A loop glutamine, ringed by hydrogen bonds from the starting antibody Fv, marked the site on the target, a bacterial DUF370 domain-containing protein. All structures and binding effects described here were computed, not measured.

Target: MFLHIGGDYMVFTKDIVAIIDMERSTVSQDTRNFLKTSEEEGFIVNVDENELPKSIIITQGKYSNKVYLSPISTTTLYKRFMKKE

Starting Fv: VH: DVQLQESGPSLVKPSQTLSLTCSVTGDSVTNNLSSWIRKFPGNRLEYMGFVWYNRLTAYNPSLKSRISITRDTSKNQYYLDLNSVTTEDTATYYCANDVTAYWGQGTLVTVSA VL: DIVLTQSPATLSVTPGNSVSLSCRASQSISKSVHWYQQKSHESPRLLIKYSKKKESGIPSRFSGSGSGTDFTLSINSVETEDFGMYFCQQLHTLHFTFGGGTKLEIK

The predicted pose of the binder on its target:
């Protein structure tokens, strides 16, 4: 099963480890520090460079260890994640 | 299936470094977001931090100056080092994978003079 | 930091009765709550992801609900094997904090 995370990006739901808030009013300093390190190490995939990110999707798997920046809110991602097929 | 086992000393003196090992079987430590969590007397859980792909880490800010989480992919192990311990660091320490989906058995560490 | 407040701290129940365990967040965390069971002398066991998504092998008597700040773990017809500690955890933001726990014990 796939989750659409913005633009042309889809991820396997089984590979999702965390969906973290990145909205400017609520993002934690620990999350910002994690992103800074992730960017410095080259792990970031920016899903839509023209939109402010609202969420971080951490994936892991044999071929999918990535930190995605998505313009889609955590609330909307959870709605998609939990919808009936 | 993934299995995790903590190992290390059960007794550490104040001001010393607490060092623990998590041995992982059934998956590669390289591919997992690998966590340490501790449970204090009185049943309070504290997320300590993780190490992930390569050397990407995130630490609980209350521990940031004292904590290091590292890994050795050739041994399929990851490690906790907690410096300058006090009696308040007495707890059962757990390693966990897929953030906190799979937990080791836990190891009690007592910090006492 | 996001504080998770679990209530009650201790819940006494006769087997066969149903219970609800509360987890309240200090700010909205959407559906980003996981629930764990920890029996005596065992490691925590993941029961529910994302407020209501039950993990494989978890009995049907367990269910989760809630969004935003108020979350509930429900156990219908409690069995003797269900006694132990129950924790909620938020994964909405780093660092991933836990609630203080609810002890479920025999009445």

Numbering ran sequentially along each chain. Antibody residues are labelled heavy or light, and all others belong to the target. The heavy chain met that glutamine, Q60, along with F34 and F43, while the light chain reached D21, T31 and Y78. Each mutant was built on and compared with the template, the best design so far.

For predicted binding, combining N to S at heavy position 32, H to R at light 92 and L to K at light 94 was very detrimental. No reliable pose emerged. Light L94 had rested against T31 and F34, where a charge may have been unwelcome.

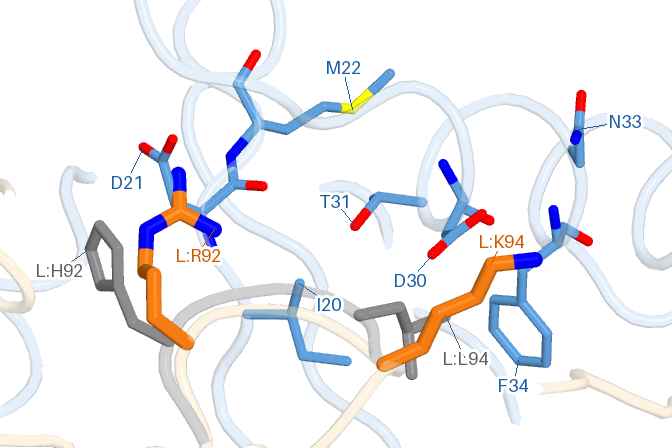
Light L94K and H92R laid onto the template's pose near D21, T31 and F34, with old side chains gray, new ones orange and target residues blue. Each close-up shows one of several predicted models, with close polar atoms joined by dashes; only those that persist from model to model count as bonds in the text.

What W to L at heavy position 52, V to H at heavy 99 and K to I at light 53 did was boost predicted binding. Heavy L52 gave up the tryptophan's hydrogen bond to Q60 but reached F34, heavy H99 bonded to the I16 backbone, and light I53 added nonpolar contact with M82. Any of these could have helped, and the mutant became the template.

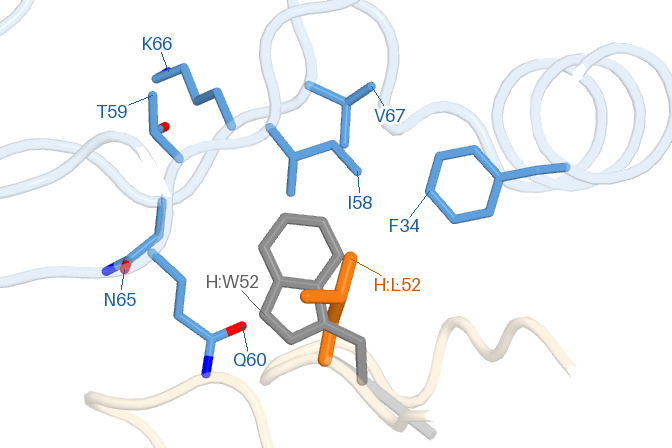
Heavy W52L among F34, I58 and Q60.

The mutant bearing Y to A at heavy position 53, S to T at light 30 and S to G at light 32 was predicted to stick less well than the template. Heavy 53 lost contact with N65, and the hydrogen bonds from the light serines to T75 and Y78 disappeared, plausibly loosening the hold on that helix.

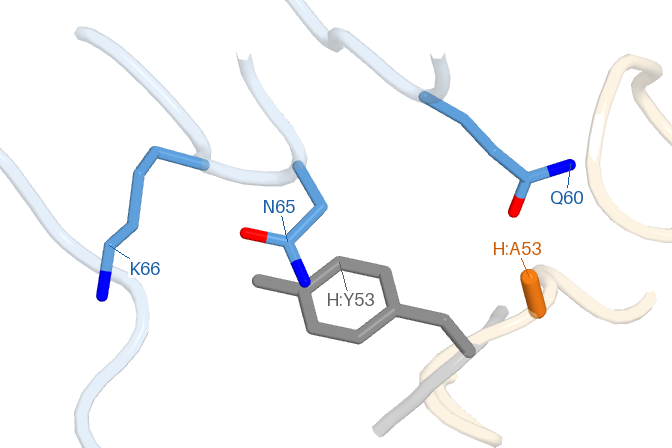
Heavy Y53A beside Q60 and N65.

Changing A to S at heavy position 58, T to A at light 93 and F to L at light 96 gave a large loss in computed affinity. The pose was uncertain, but the changes removed a hydroxyl that had bonded to S28 and T31 and a ring that had covered I20.

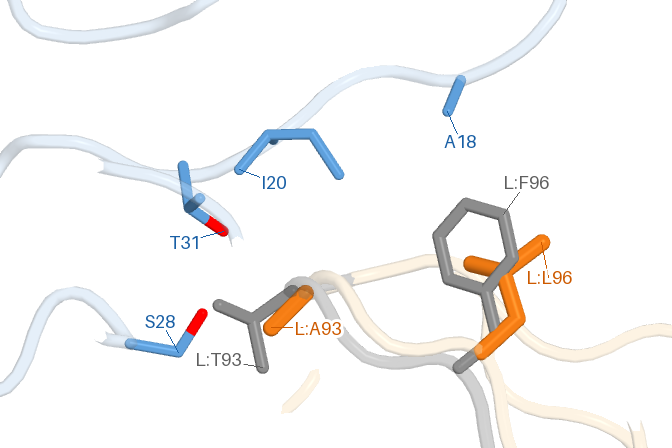
Light T93A and F96L near I20, S28 and T31.

The mutant with L to K at heavy position 56, H to F at heavy 99 and S to T at light 30 was predicted to bind far worse. It could not be placed reliably. Heavy L56 had lain against F34 and F43, an aromatic patch probably ill suited to lysine.

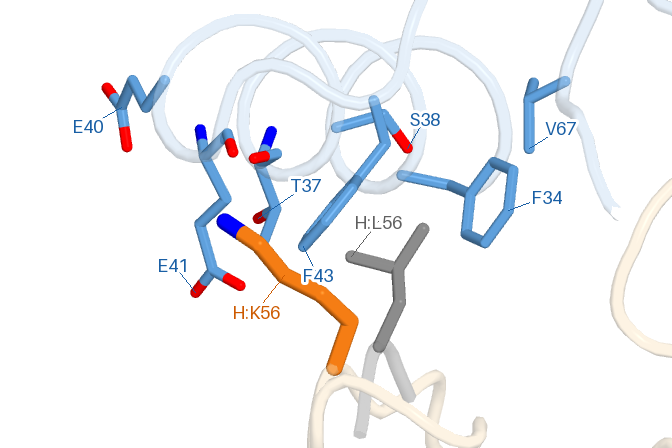
Heavy L56K on the template's pose, near F34 and F43.

Following N to F at heavy position 32, N to R at heavy 54 and L to H at heavy 56, the modelled complex was much less stable. Its geometry was unresolved. Heavy N32 had bonded to Q60 and the other two had touched F43, so either region may have suffered.

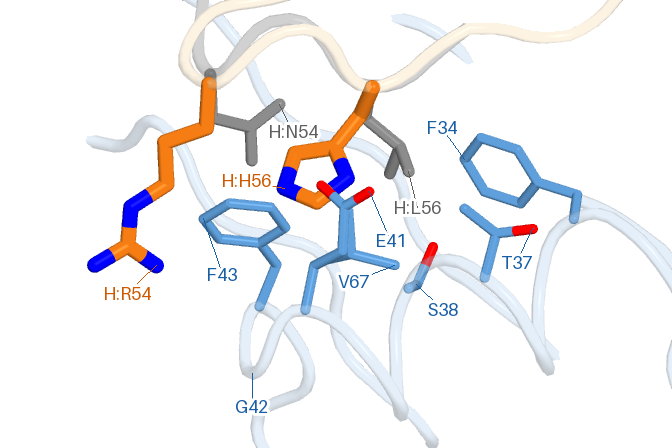
Heavy L56H and N54R on the template's pose, near F34, E41 and F43.

For predicted binding, L to M at heavy position 33, I to K at light 53 and L to A at light 94 were together highly detrimental. No dependable structure resulted. Alanine presumably could not span T31 and F34 as light L94 had.

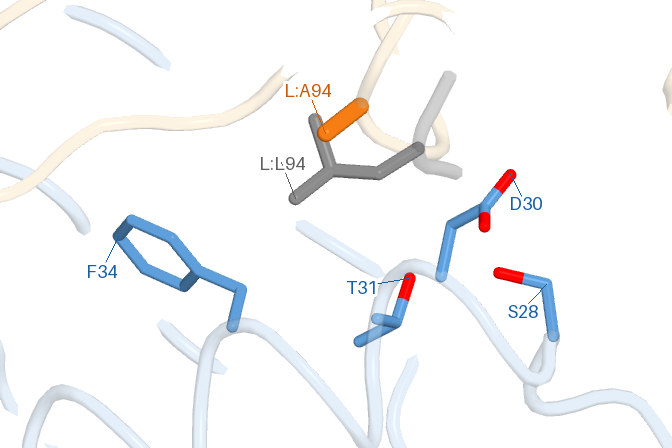
Light L94A on the template's pose, near T31 and F34.

The effect of F to Y at heavy position 50, S to E at light 30 and L to F at light 94 was to cut predicted binding sharply. The pose was doubtful. Heavy F50 and light L94 had both met F34, which larger replacements may have crowded.

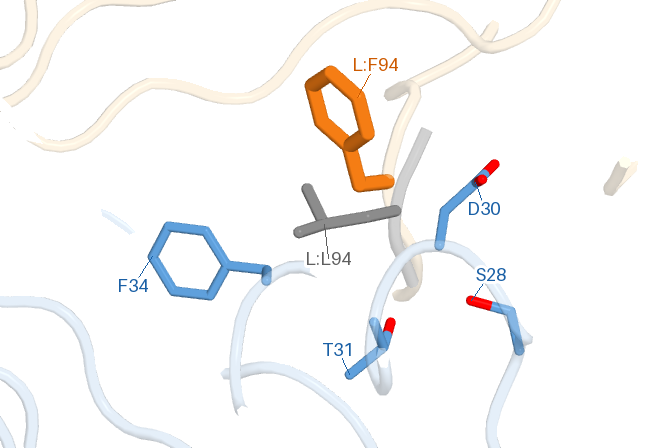
Light L94F on the template's pose, near D30, T31 and F34.

The mutant bearing L to V at heavy position 33, Y to S at heavy 53 and L to I at heavy 56 was predicted to stick better, and became the template. Heavy V33 kept contact with V17, heavy S53 added a side-chain hydrogen bond to Q60, and heavy I56 traded T37 for E41 while retaining F34 and F43. Their contributions could not be separated.

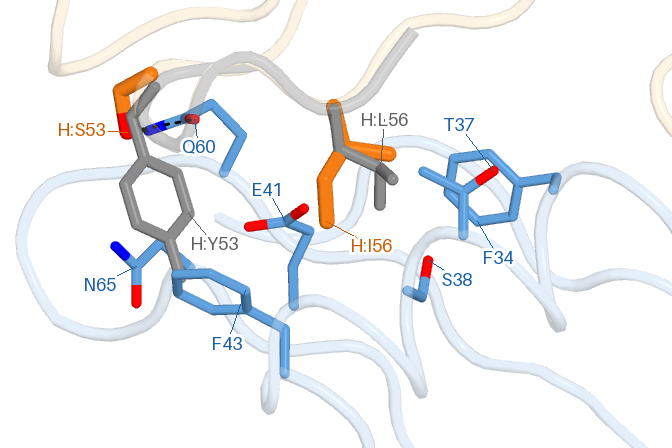
Heavy L56I and Y53S near F34, F43 and Q60.

Changing T to I at heavy position 57, H to E at heavy 99 and L to A at light 94 brought a steep loss in computed affinity. No convincing pose was found. A carboxylate beside V17 and reduced cover of F34 were both possible causes.

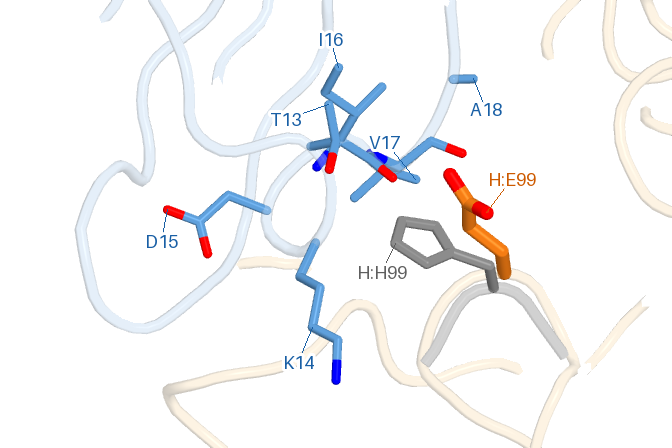
Heavy H99E on the template's pose, near K14, D15 and V17.

The mutant with I to M at heavy position 56, H to K at light 92 and T to P at light 93 was expected to bind far worse. Heavy M56 no longer reached E41 or F43. Light K92 lost the backbone pairing with D21, and light P93, which had no donor to offer, lost the hydrogen bonds to S28 and T31.

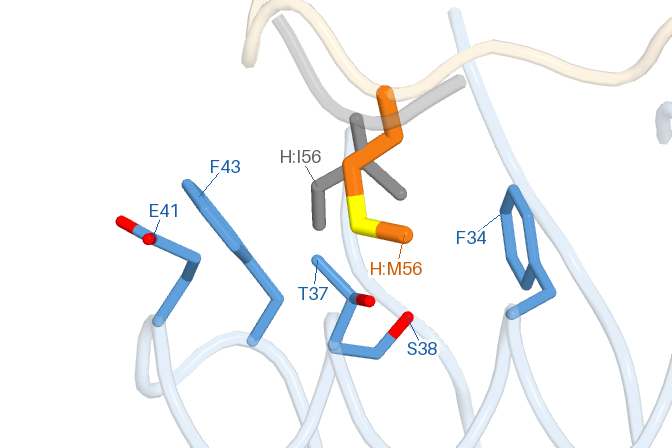
Heavy I56M near F34, S38 and F43.

Following I to Q at heavy position 56, Y to V at light 50 and H to N at light 92, the modelled complex was far less stable. Heavy Q56 gained hydrogen bonds to S38 and the F34 backbone but left F43. Light V50 lost F81, and light N92 kept only its backbone bond to D21. The new polar contacts apparently did not repay the lost packing.

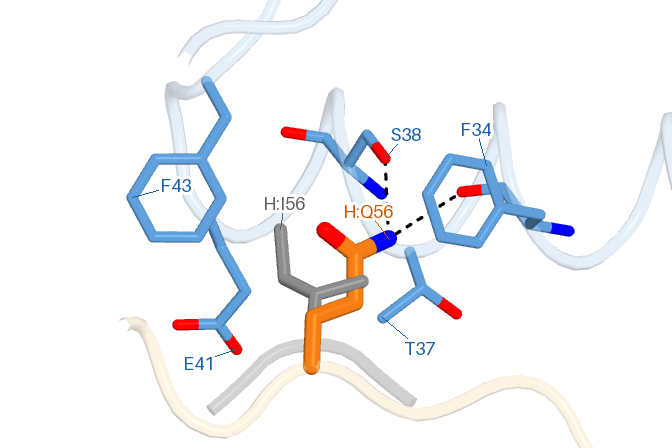
Heavy I56Q near F34, S38 and F43.

For predicted binding, combining L to D at heavy position 52, N to H at heavy 54 and I to L at light 53 was severely detrimental. Placement was unreliable, though an aspartate where leucine had touched F34 may have been costly to bury.

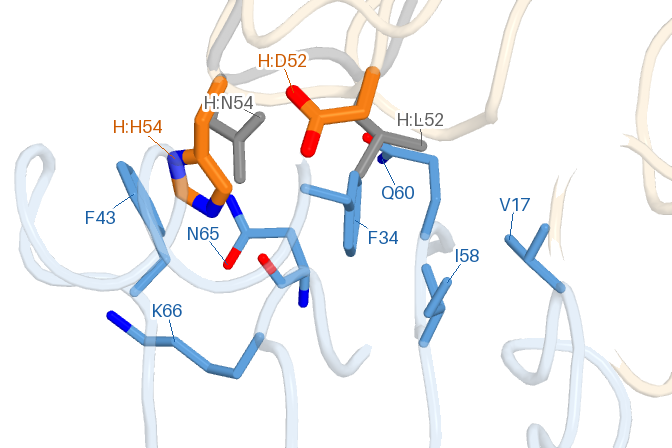
Heavy L52D and N54H on the template's pose, near F34, F43 and Q60.

What H to R at heavy position 99, S to T at light 32 and T to G at light 93 did was greatly reduce predicted binding. Heavy R99 bonded to the K14 and I16 backbones, but light-chain hydrogen bonds to D21, S28, T31, T75 and Y78 were lost, which probably mattered more.

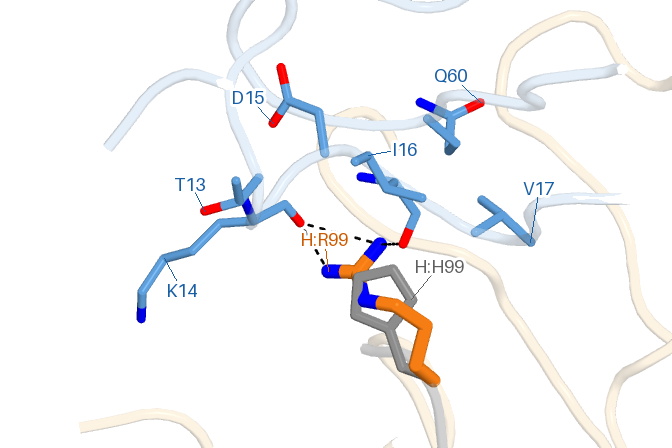
Heavy H99R beside K14, I16 and V17.

The mutant bearing S to T at light position 30, S to W at light 32 and T to I at light 93 was predicted to stick less well. Light W32 lay against I19 and Y78, seemingly too little compensation for the hydrogen bonds that the original hydroxyls had made to T75, Y78, S28 and T31.

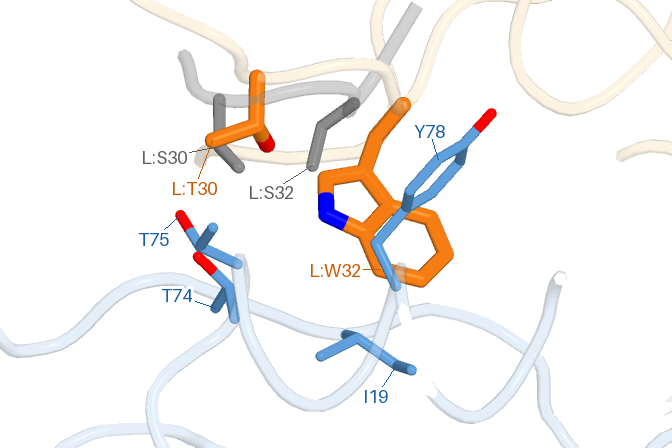
Light S32W and S30T near I19, T75 and Y78.

Changing N to K at heavy position 32 alone gave a gain in computed affinity and a new template. Both side chains merely grazed Q60, so direct contacts did not explain it. Neighbouring heavy N31 gained a backbone hydrogen bond with G61 and contact with K62, suggesting a favorable loop shift, although heavy L52 left F34 and Q60.

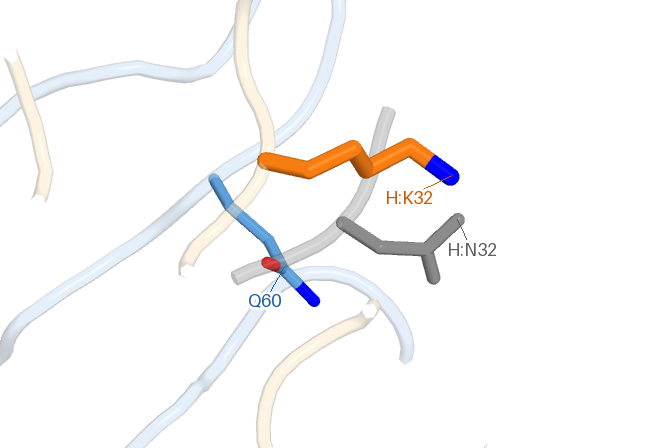
Heavy N32K beside Q60.

The mutant with L to E at heavy position 52, Y to S at light 50 and L to I at light 91 was predicted to bind much worse. Its pose remained unsettled. Charge near F43, or removal of the ring lying on Y78 and F81, may have been responsible.

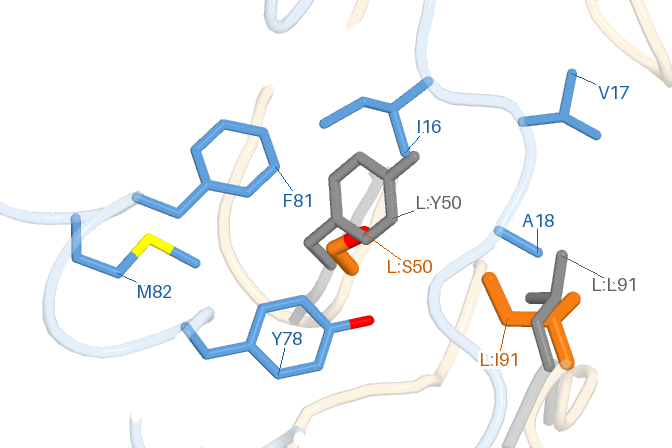
Light Y50S and L91I on the template's pose, near A18, Y78 and F81.

Following V to L at heavy position 33, D to T at heavy 98 and S to A at light 51, the modelled complex was far less stable. No trustworthy pose was obtained. Heavy V33 and heavy D98 had both bonded to Q60, whereas light S51 had made no lasting contact, so disruption around Q60 seemed likelier.

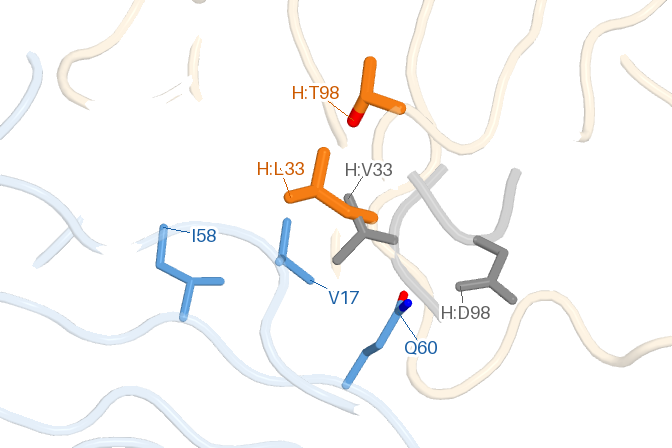
Heavy V33L and D98T on the template's pose, near V17 and Q60.

The best design was the template that acquired heavy K32, and it was predicted to bind far better than the start. It also carried heavy V33, L52, S53, I56 and H99, and light I53.

Final Fv: VH: DVQLQESGPSLVKPSQTLSLTCSVTGDSVTNKVSSWIRKFPGNRLEYMGFVLSNRITAYNPSLKSRISITRDTSKNQYYLDLNSVTTEDTATYYCANDHTAYWGQGTLVTVSA VL: DIVLTQSPATLSVTPGNSVSLSCRASQSISKSVHWYQQKSHESPRLLIKYSKIKESGIPSRFSGSGSGTDFTLSINSVETEDFGMYFCQQLHTLHFTFGGGTKLEIK

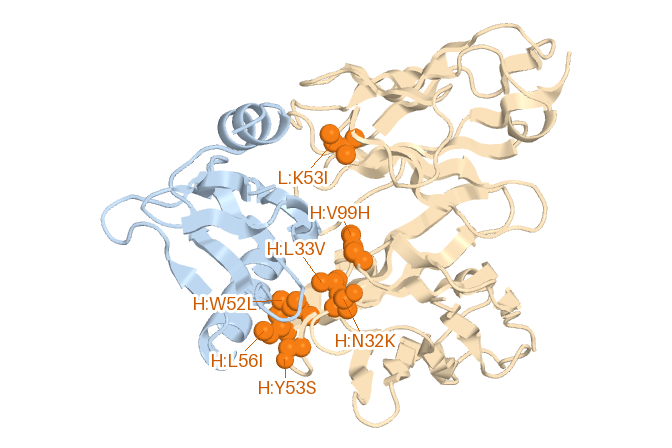
The final complex, with the target pale blue, the binder pale orange and side chains differing from the start as orange spheres.

Overall, the predictions favored aliphatic side chains against F34 and F43: leucine at heavy 52 and light 94, and isoleucine or leucine at heavy 56. Nonpolar contact continued with heavy V33 and H99 on V17, light F96 on I20, light Y50 on Y78 and F81, and light I53 on M82. The favored polar contacts joined heavy D98 to Q60, the heavy N31 backbone to G61, and the light H92 backbone to D21. Small hydroxyl residues were preferred at light 30, 32 and 93, specifically serine at the first two, facing T75 and Y78.

Only the lysine at heavy 32 was tested alone, so the other preferences were inferred from grouped changes and contacts. With that caveat, the predictions argued against charged or polar residues at heavy 52 and 56, against replacing light L94 or shrinking light Y50, and against giving up light-chain hydrogen bonds for extra bulk.